Scientist: How does a binder cover exposed hydrophobic side chains while satisfying the charges around them? That is the problem on this TusA family sulfurtransferase from Motilimonas.

The target sequence is: MTHLDCQGMQCPMPLIKMRQWLAQAVSPAQLTLVLDDPGSKQDIPRYLNKHHIPYEIGETSANKLTLVISSQSVNQCL

Our starting helical minibinder is: SLEEMFREARRQYREGLRRLERLKRKAKSERKRRRVDRKIKSFMRTLMKSMMKIRRMAESGGASEAEILRKYREFQEIISLLIELVSDIVN

Predicted structure:
């Protein structure tokens, strides 16, 4: 399981790093992604929903959001 | 060359901004327009930091060409992602 702590990281760098992991990950794999940037906390779930990438919400606090994101088959044909 | 890469980066930045302005005009509410404006401002700060980082890496001589190219591709990805996110806001 890969853990990316993006606390203190400004949008869109957490989304960029997540996309880089998604491009290289081999199913089954999971990414635990930790966010505190308001833009990233809004953008990342929206992106995951749009692209049909499964995720679960993990530990949450006042300004911290944790997502557990599942790898998917890489769409190399796209 | 690095100079060609920087010229292309500036061109892509300007073209990206023009496309974003067209998308912003399609927003149907002032609330959506303000969301777009905030998103553009935030990404522009990150884009400027990315471009400055690439320049520092090239000037220092300590970074490999592969590392510099990777940062340049990251810069391009930031622009593409901003266009996707703004399009989602206005559609």
């Amino acid at each position: 399981m890969t853990h990316l702590d993006c606390q203190g990281m400004q949008c869109p760098m957490p989304l960029i790093k997540m996309r880089q992991w998604l491009a290289q990950a081999v199913s089954p794999a999971q990414l635990t992604l930790v966010l505190d940037d308001p833009g990233s906390k809004q953008d990342i779930p929206r992106y995951l929903n749009k692209h049909h990438i499964p995720y679960e919400i993990g530990e949450t606090s006042a300004n911290k959001l944790t997502l557990v994101i599942s790898s998917q088959s890489v769409n190399q044909c796209l | 060359s690095l100079e060609e890469m920087f010229r292309e980066a500036r061109r892509q930045y300007r073209e990206g901004l023009r496309r974003l302005e067209r998308l912003k005009r399609k927003a149907k509410s002032e609330r959506k327009r303000r969301r777009v404006d905030r998103k553009i401002k935030s990404f522009m700060r990150t884009l400027m930091k990315s471009m400055m980082k690439i320049r520092r890496m090239a000037e220092s001589g300590g970074a490999s060409e592969a590392e510099i190219l990777r940062k340049y591709r990251e810069f391009q990805e930031i622009i593409s992602l901003l266009i996707e996110l703004v399009s989602d806001i206005v559609n």

Colleague: The target offers nonpolar P12, M13, L15 and I16, alongside charged R19, D43, R46 and K50. Every structure and binding effect here is a computational judgment from a modelled interface, not a measurement.

Scientist: The first trial changes the binder's third helix: E to G at position 84 and L to A at 85. E84 pairs with target K50 and hydrogen-bonds to H51; L85 rests against target D43. Does this reduce affinity?

Colleague: Yes, predicted affinity falls sharply. Neither small residue keeps a steady contact, probably for lack of reach. The starting design remains the running best.

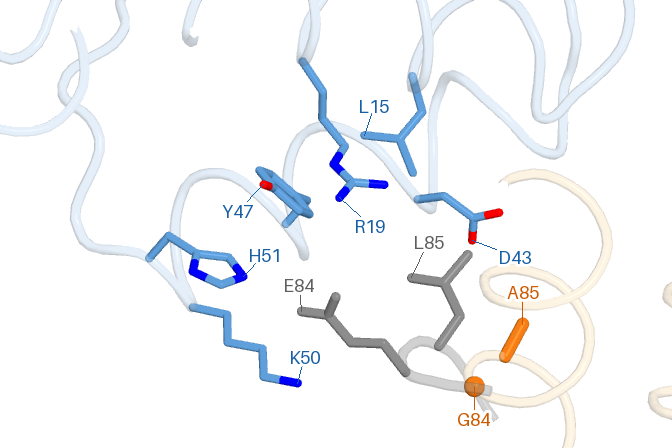
E to G at 84 and L to A at 85 near target D43, K50 and H51, with old side chains gray, new ones orange and target residues blue. These views use one predicted model apiece and draw its polar contacts as dashes; only those that persist from model to model count as bonds in the text.

Scientist: Take T to A at position 46, in helix two, and E to L at 77, in helix three. T46 touches target P12 and M13; E77 lies against target I16 and salt-bridges R19. Is binding preserved, improved or reduced?

Colleague: Improved, in the prediction, so this becomes the running best. A46 keeps P12, and L77 covers I16 and R19. Leucine may suit that partly nonpolar surface enough to offset the lost salt bridge, though either substitution could be responsible.

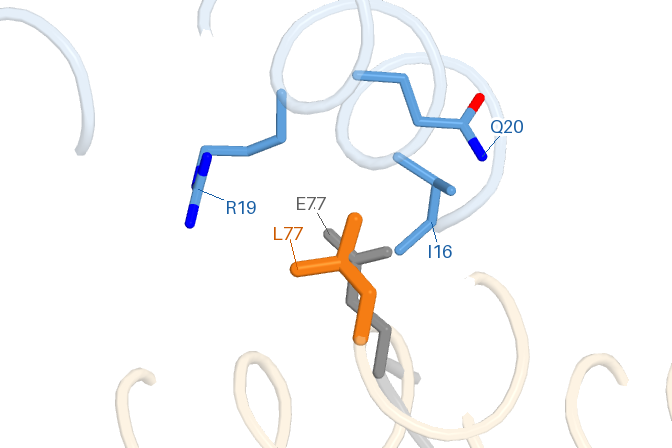
E to L at 77, beside target I16, R19 and Q20.

Scientist: Any benefit from R to Y at position 35 and S to D at 42? R35 sits near the like charge of target R46, and S42 grazes target C11 and P12.

Colleague: No predicted benefit or harm, so neither is kept. Y35 meets target Q42 and hydrogen-bonds to D43, and binder D42 touches C11. Binder E84 loses its salt bridge, however, so gains and losses may cancel.

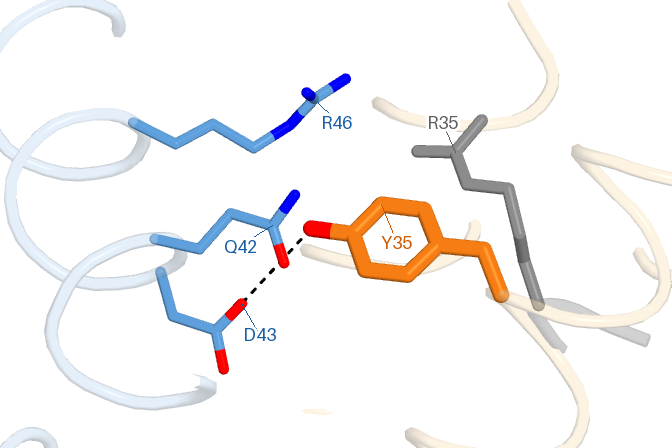
R to Y at 35, near target Q42, D43 and R46.

Scientist: Are F to L at position 43 and E to I at 74 favourable? F43 contacts target P12, while E74 leans on target I16 and hydrogen-bonds to Q20.

Colleague: Strongly unfavourable, as modelled. L43 loses P12 and I74 only brushes its neighbours. An aromatic face stacks well on proline, and isoleucine's side chain cannot hydrogen-bond, so both losses may count.

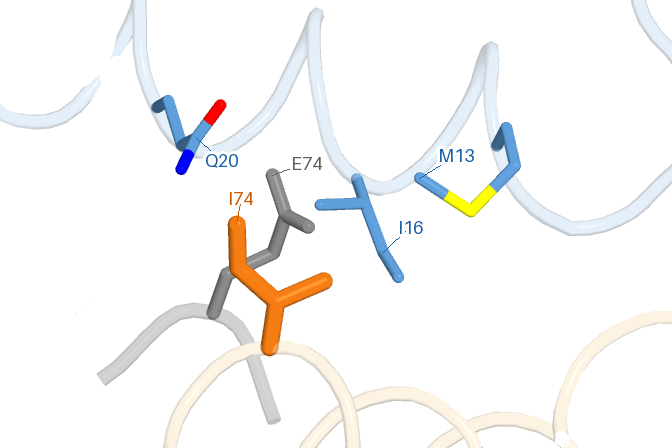
E to I at 74, near target M13, I16 and Q20.

Scientist: What's the outcome of R to Y at position 45 and E to P at 74? R45 hydrogen-bonds to target Q10, as E74 does to Q20.

Colleague: A large predicted reduction, with no reliable placement of the binder. Proline may disrupt helix three, but without contacts that stays a guess.

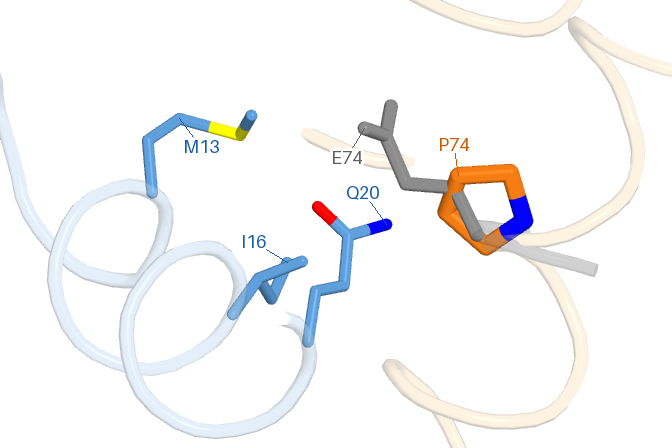
E to P at 74, with target M13, I16 and Q20.

Scientist: With E to R at position 3, in helix one, and L to M at 82, should we expect improvement? Neither original residue steadily touches the target.

Colleague: Yes, improvement is expected, and both enter the running best. The replacements make no steady contact either, although binder L85 now settles against target L15 and D43. The effect may be indirect; the contacts don't reveal its cause.

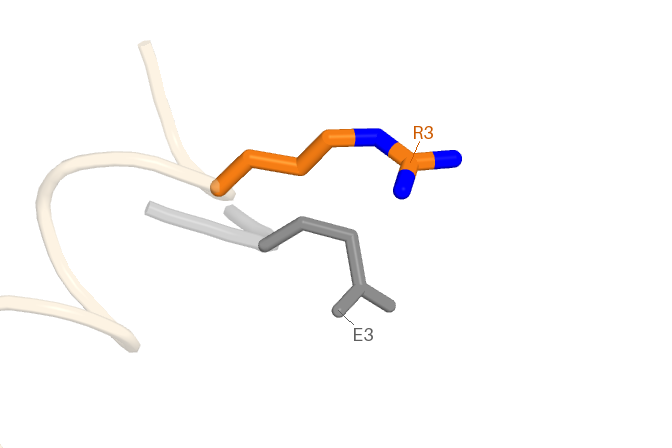
E to R at 3, with no target residue close enough to draw.

Scientist: Do F to Y at position 43 and L to N at 81 lower affinity? F43 rests on target P12, and L81 on target L15, R19 and Y47.

Colleague: Yes, computed affinity decreases. Y43 retains P12, while N81 touches L15 and I16 and hydrogen-bonds to R19 but loses Y47. A polar amide plausibly fits this greasy patch less well.

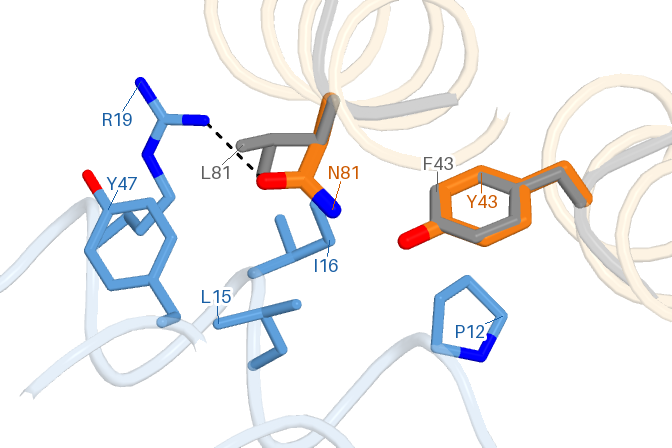
L to N at 81 and F to Y at 43, near target P12, L15, R19 and Y47.

Scientist: How does binding fare with S to Y at position 42 and F to V at 43? S42 skims target C11 and P12, and F43 covers that proline.

Colleague: It is predicted to weaken. V43 loses P12, and Y42 only skims the target's loop, so the neighbouring ring apparently fails to compensate.

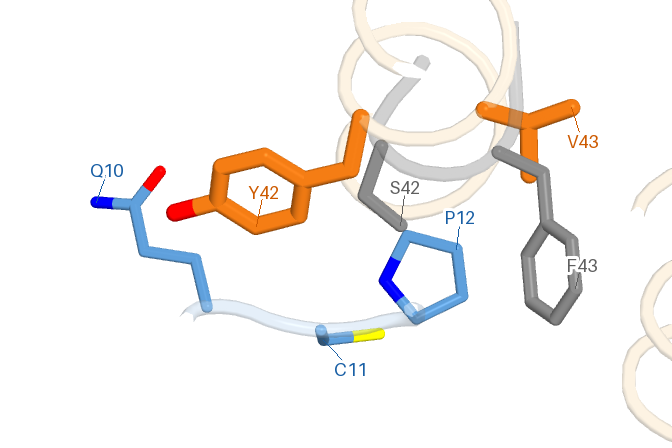
S to Y at 42 and F to V at 43, by target Q10, C11 and P12.

Scientist: Any gain from E to N at position 74 and E to D at 84? E74 reaches target I16 and Q20; E84 now reaches target Y47, K50 and H51.

Colleague: None; the pair is a major predicted liability. N74 touches Q20 but loses the hydrogen bond and I16. D84 keeps K50 and H51 but loses Y47. Both are one carbon shorter, suggesting that reach matters.

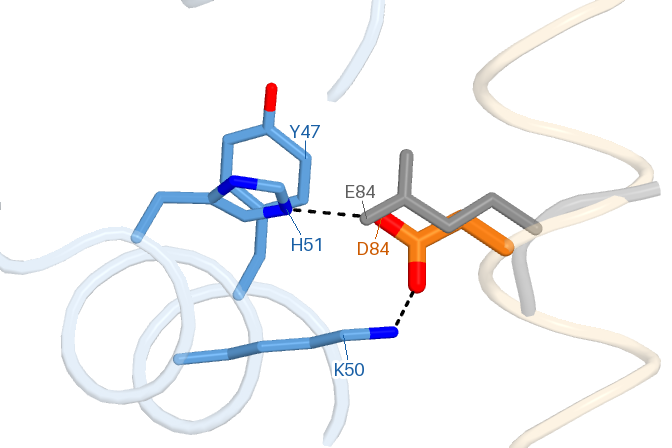
E to D at 84, near target Y47, K50 and H51.

Scientist: Favourable or unfavourable: K to N at position 39 and E to Q at 74? K39 salt-bridges target D43, and E74 engages target I16 and Q20.

Colleague: Very unfavourable in the model. N39 merely grazes target C11 and P12, and Q74 grazes Q24. The binder seems to shift, perhaps because two polar anchors are gone.

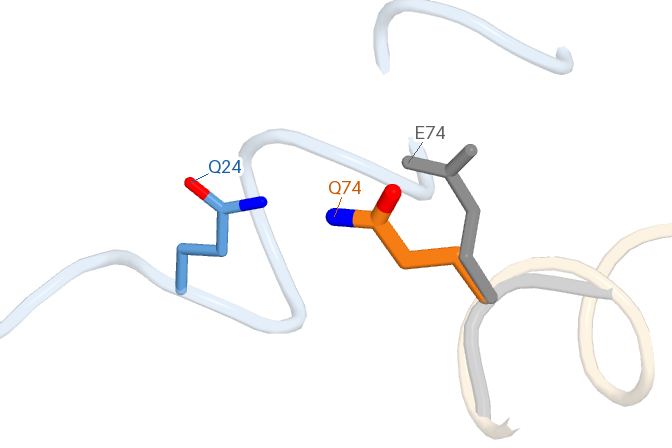
E to Q at 74 near target Q24, with the old binder laid onto the new pose.

Scientist: What follows from E to R at position 59 and A to G at 66? Neither has a steady target partner.

Colleague: No meaningful predicted shift, and the running best stands. The new residues also stay clear of the target, which probably explains the tolerance.

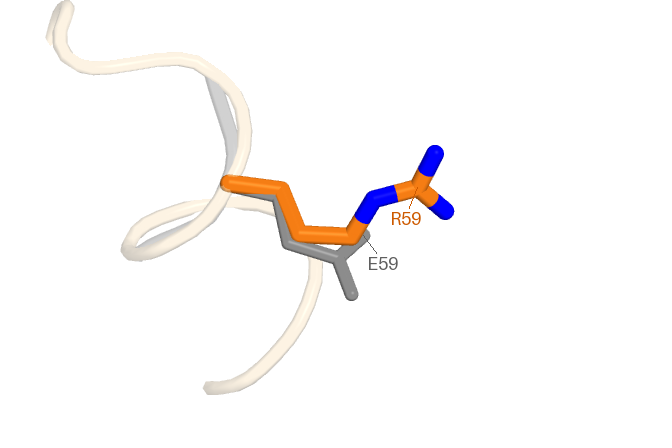
E to R at 59, with no target residue near enough to show.

Scientist: Should R to T at position 45 and I to F at 78 improve things? R45 currently has no steady contact, and I78 sits against target I16.

Colleague: No, expect a steep decline. T45 stays unengaged. F78 reaches P12 and I16, but binder A46, L77 and L81 each lose a contact, as though the larger ring displaces them.

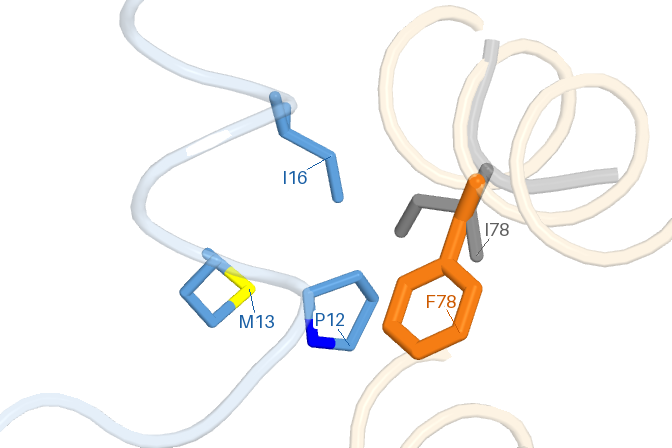
I to F at 78, beside target P12, M13 and I16.

Scientist: Does affinity drop with K to N at position 39 and F to S at 43? The originals meet target D43 and P12, respectively.

Colleague: Yes, predicted affinity drops greatly. N39 hardly reaches D43 and S43 has no steady partner, which likely loosens helix two at both points.

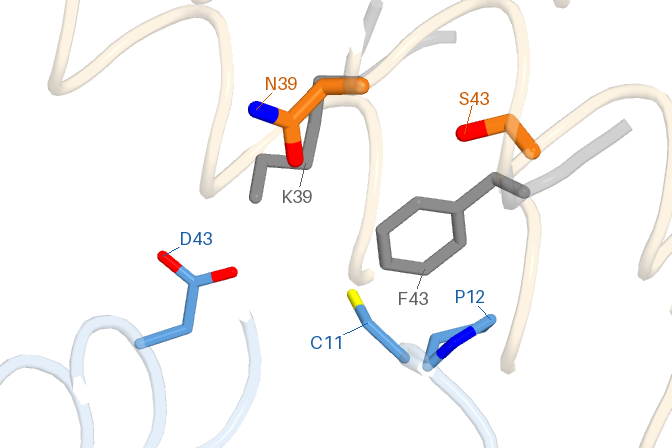
K to N at 39 and F to S at 43, near target C11, P12 and D43.

Scientist: Is binding preserved with L to D at position 81 and E to D at 84? L81 covers target L15, R19 and Y47; E84 spans Y47, K50 and H51.

Colleague: It is greatly reduced in the prediction, and no trustworthy pose emerges. Burying a carboxylate against hydrophobic residues could be costly, even with R19 nearby.

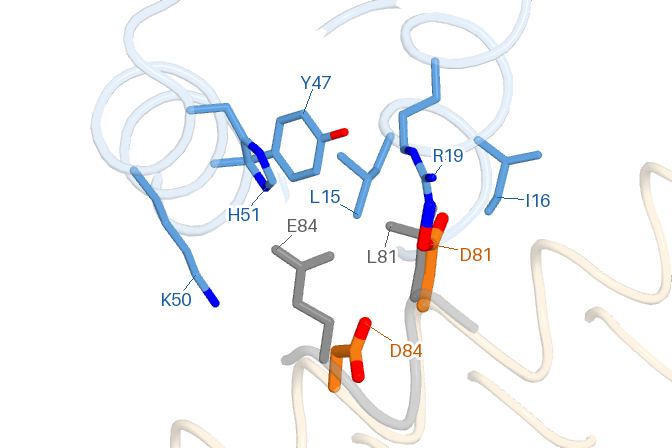
L to D at 81 and E to D at 84, with target L15, R19, Y47 and K50.

Scientist: Any benefit from R to L at position 45 and E to Q at 84? R45 is unengaged, while E84 holds target Y47, K50 and H51.

Colleague: None; it is a predicted liability. L45 makes no steady contact, and Q84 keeps only the H51 hydrogen bond. Glutamine preserves length but cannot form the salt bridge, suggesting that charge matters too.

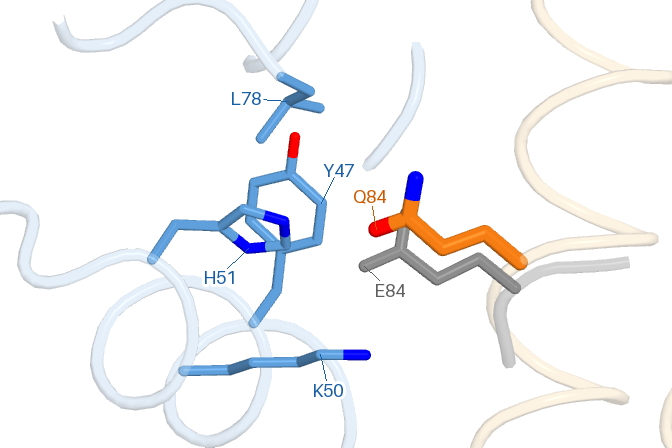
E to Q at 84, near target Y47, K50 and H51.

Scientist: How do you rate F to M at position 43, facing target P12, with E to S at 84, facing target Y47, K50 and H51?

Colleague: Unfavourable, as computed. M43 loses the proline and S84 only brushes K50. Binder R45 gains hydrogen bonds to target Q10 and the C11 backbone, apparently too little compensation.

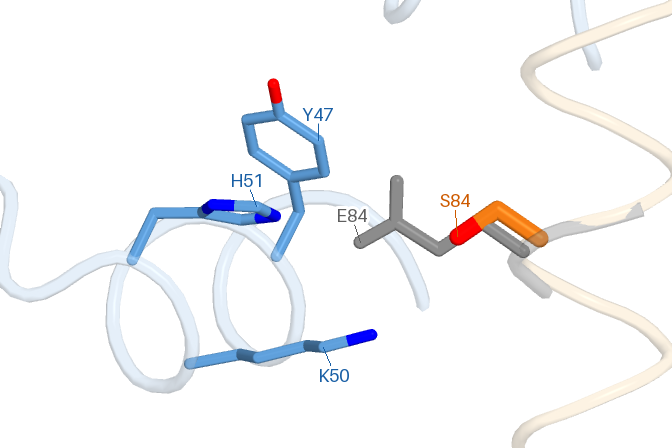
E to S at 84, by target Y47, K50 and H51.

Scientist: And the outcome of F to K at position 43 and E to P at 84, giving up the same P12, Y47, K50 and H51 partners?

Colleague: A severe predicted reduction, with no dependable pose. Lysine may suit the proline contact poorly, and P84 may distort the binder's helix.

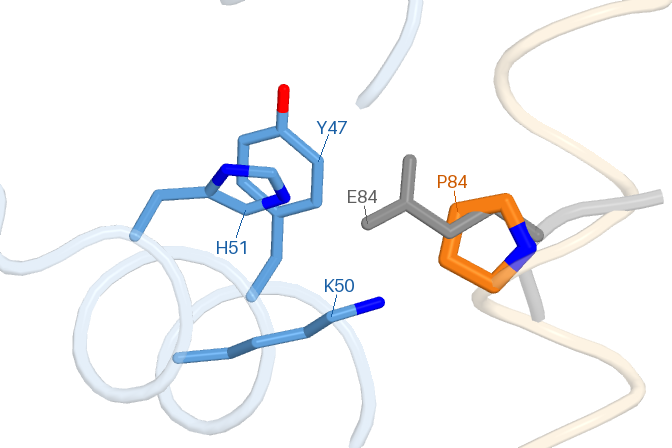
E to P at 84 near target Y47, K50 and H51, with the variant laid onto the earlier design's pose.

Scientist: Should we expect improvement from I to V at position 78 and L to G at 85? I78 touches target I16; L85 touches target L15 and D43.

Colleague: No, expect a decline. V78 retains I16, but G85 loses both partners, and binder A46 and L77 each shed a contact. The smaller residues probably leave the interface underfilled.

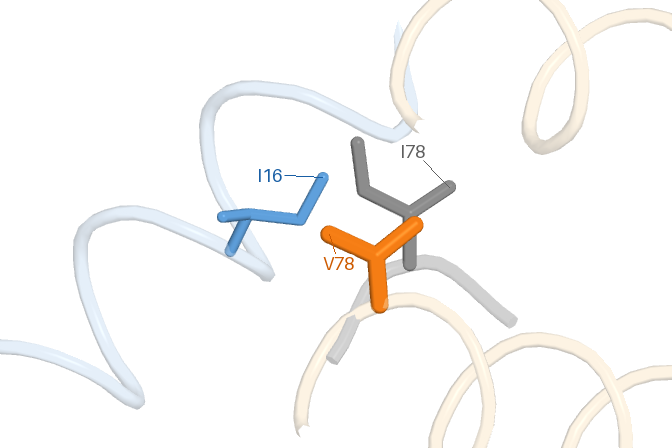
I to V at 78, against target I16.

Scientist: Do A to F at position 46 and L to Y at 81 reduce affinity? A46 meets target P12, and L81 meets target L15, R19 and Y47.

Colleague: Yes, modelled affinity falls steeply, and the binder's position becomes uncertain. The two rings may overcrowd the interface, though no contacts confirm that.

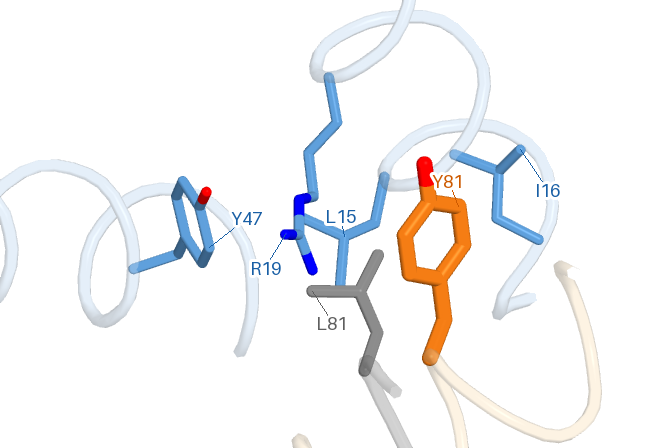
L to Y at 81, with target L15, I16, R19 and Y47.

Scientist: Which design comes out best overall?

Colleague: The one from the sixth trial, carrying R3, A46, L77 and M82. It has a confidently modelled interface and is predicted to bind far better than the start.

Its sequence is: SLREMFREARRQYREGLRRLERLKRKAKSERKRRRVDRKIKSFMRALMKSMMKIRRMAESGGASEAEILRKYREFQLIISLMIELVSDIVN

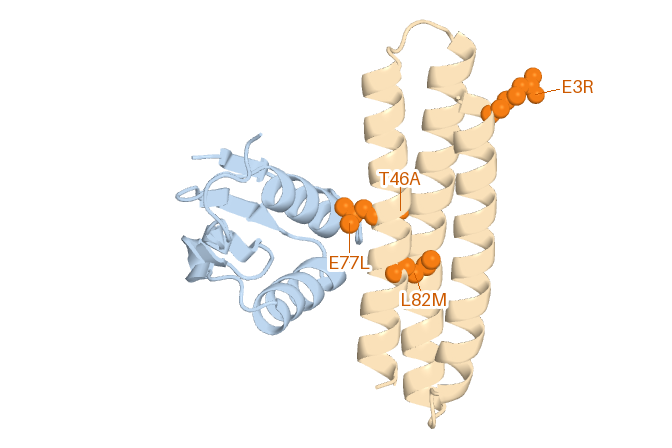
The final complex, with the target pale blue, the binder pale orange and side chains that differ from the start as orange spheres.

Scientist: What does this target want from a binder?

Colleague: The predictions favor a snug nonpolar centre: binder F43 and small A46 on target P12, L77 and I78 on I16, and L81 and L85 around L15. At the edges, they favor binder K39 pairing with target D43, E74 reaching Q20, and E84 and D88 pairing with K50, with E84 also meeting Y47 and H51.

Substitutions come in pairs, so individual roles remain inferences. Still, the predictions argue against losing the ring at binder position 43, shortening or neutralising the glutamates at 74 and 84, or putting proline there. They also disfavor polar residues at 81, tiny ones at 85, and bulky rings at 46, 78 or 81.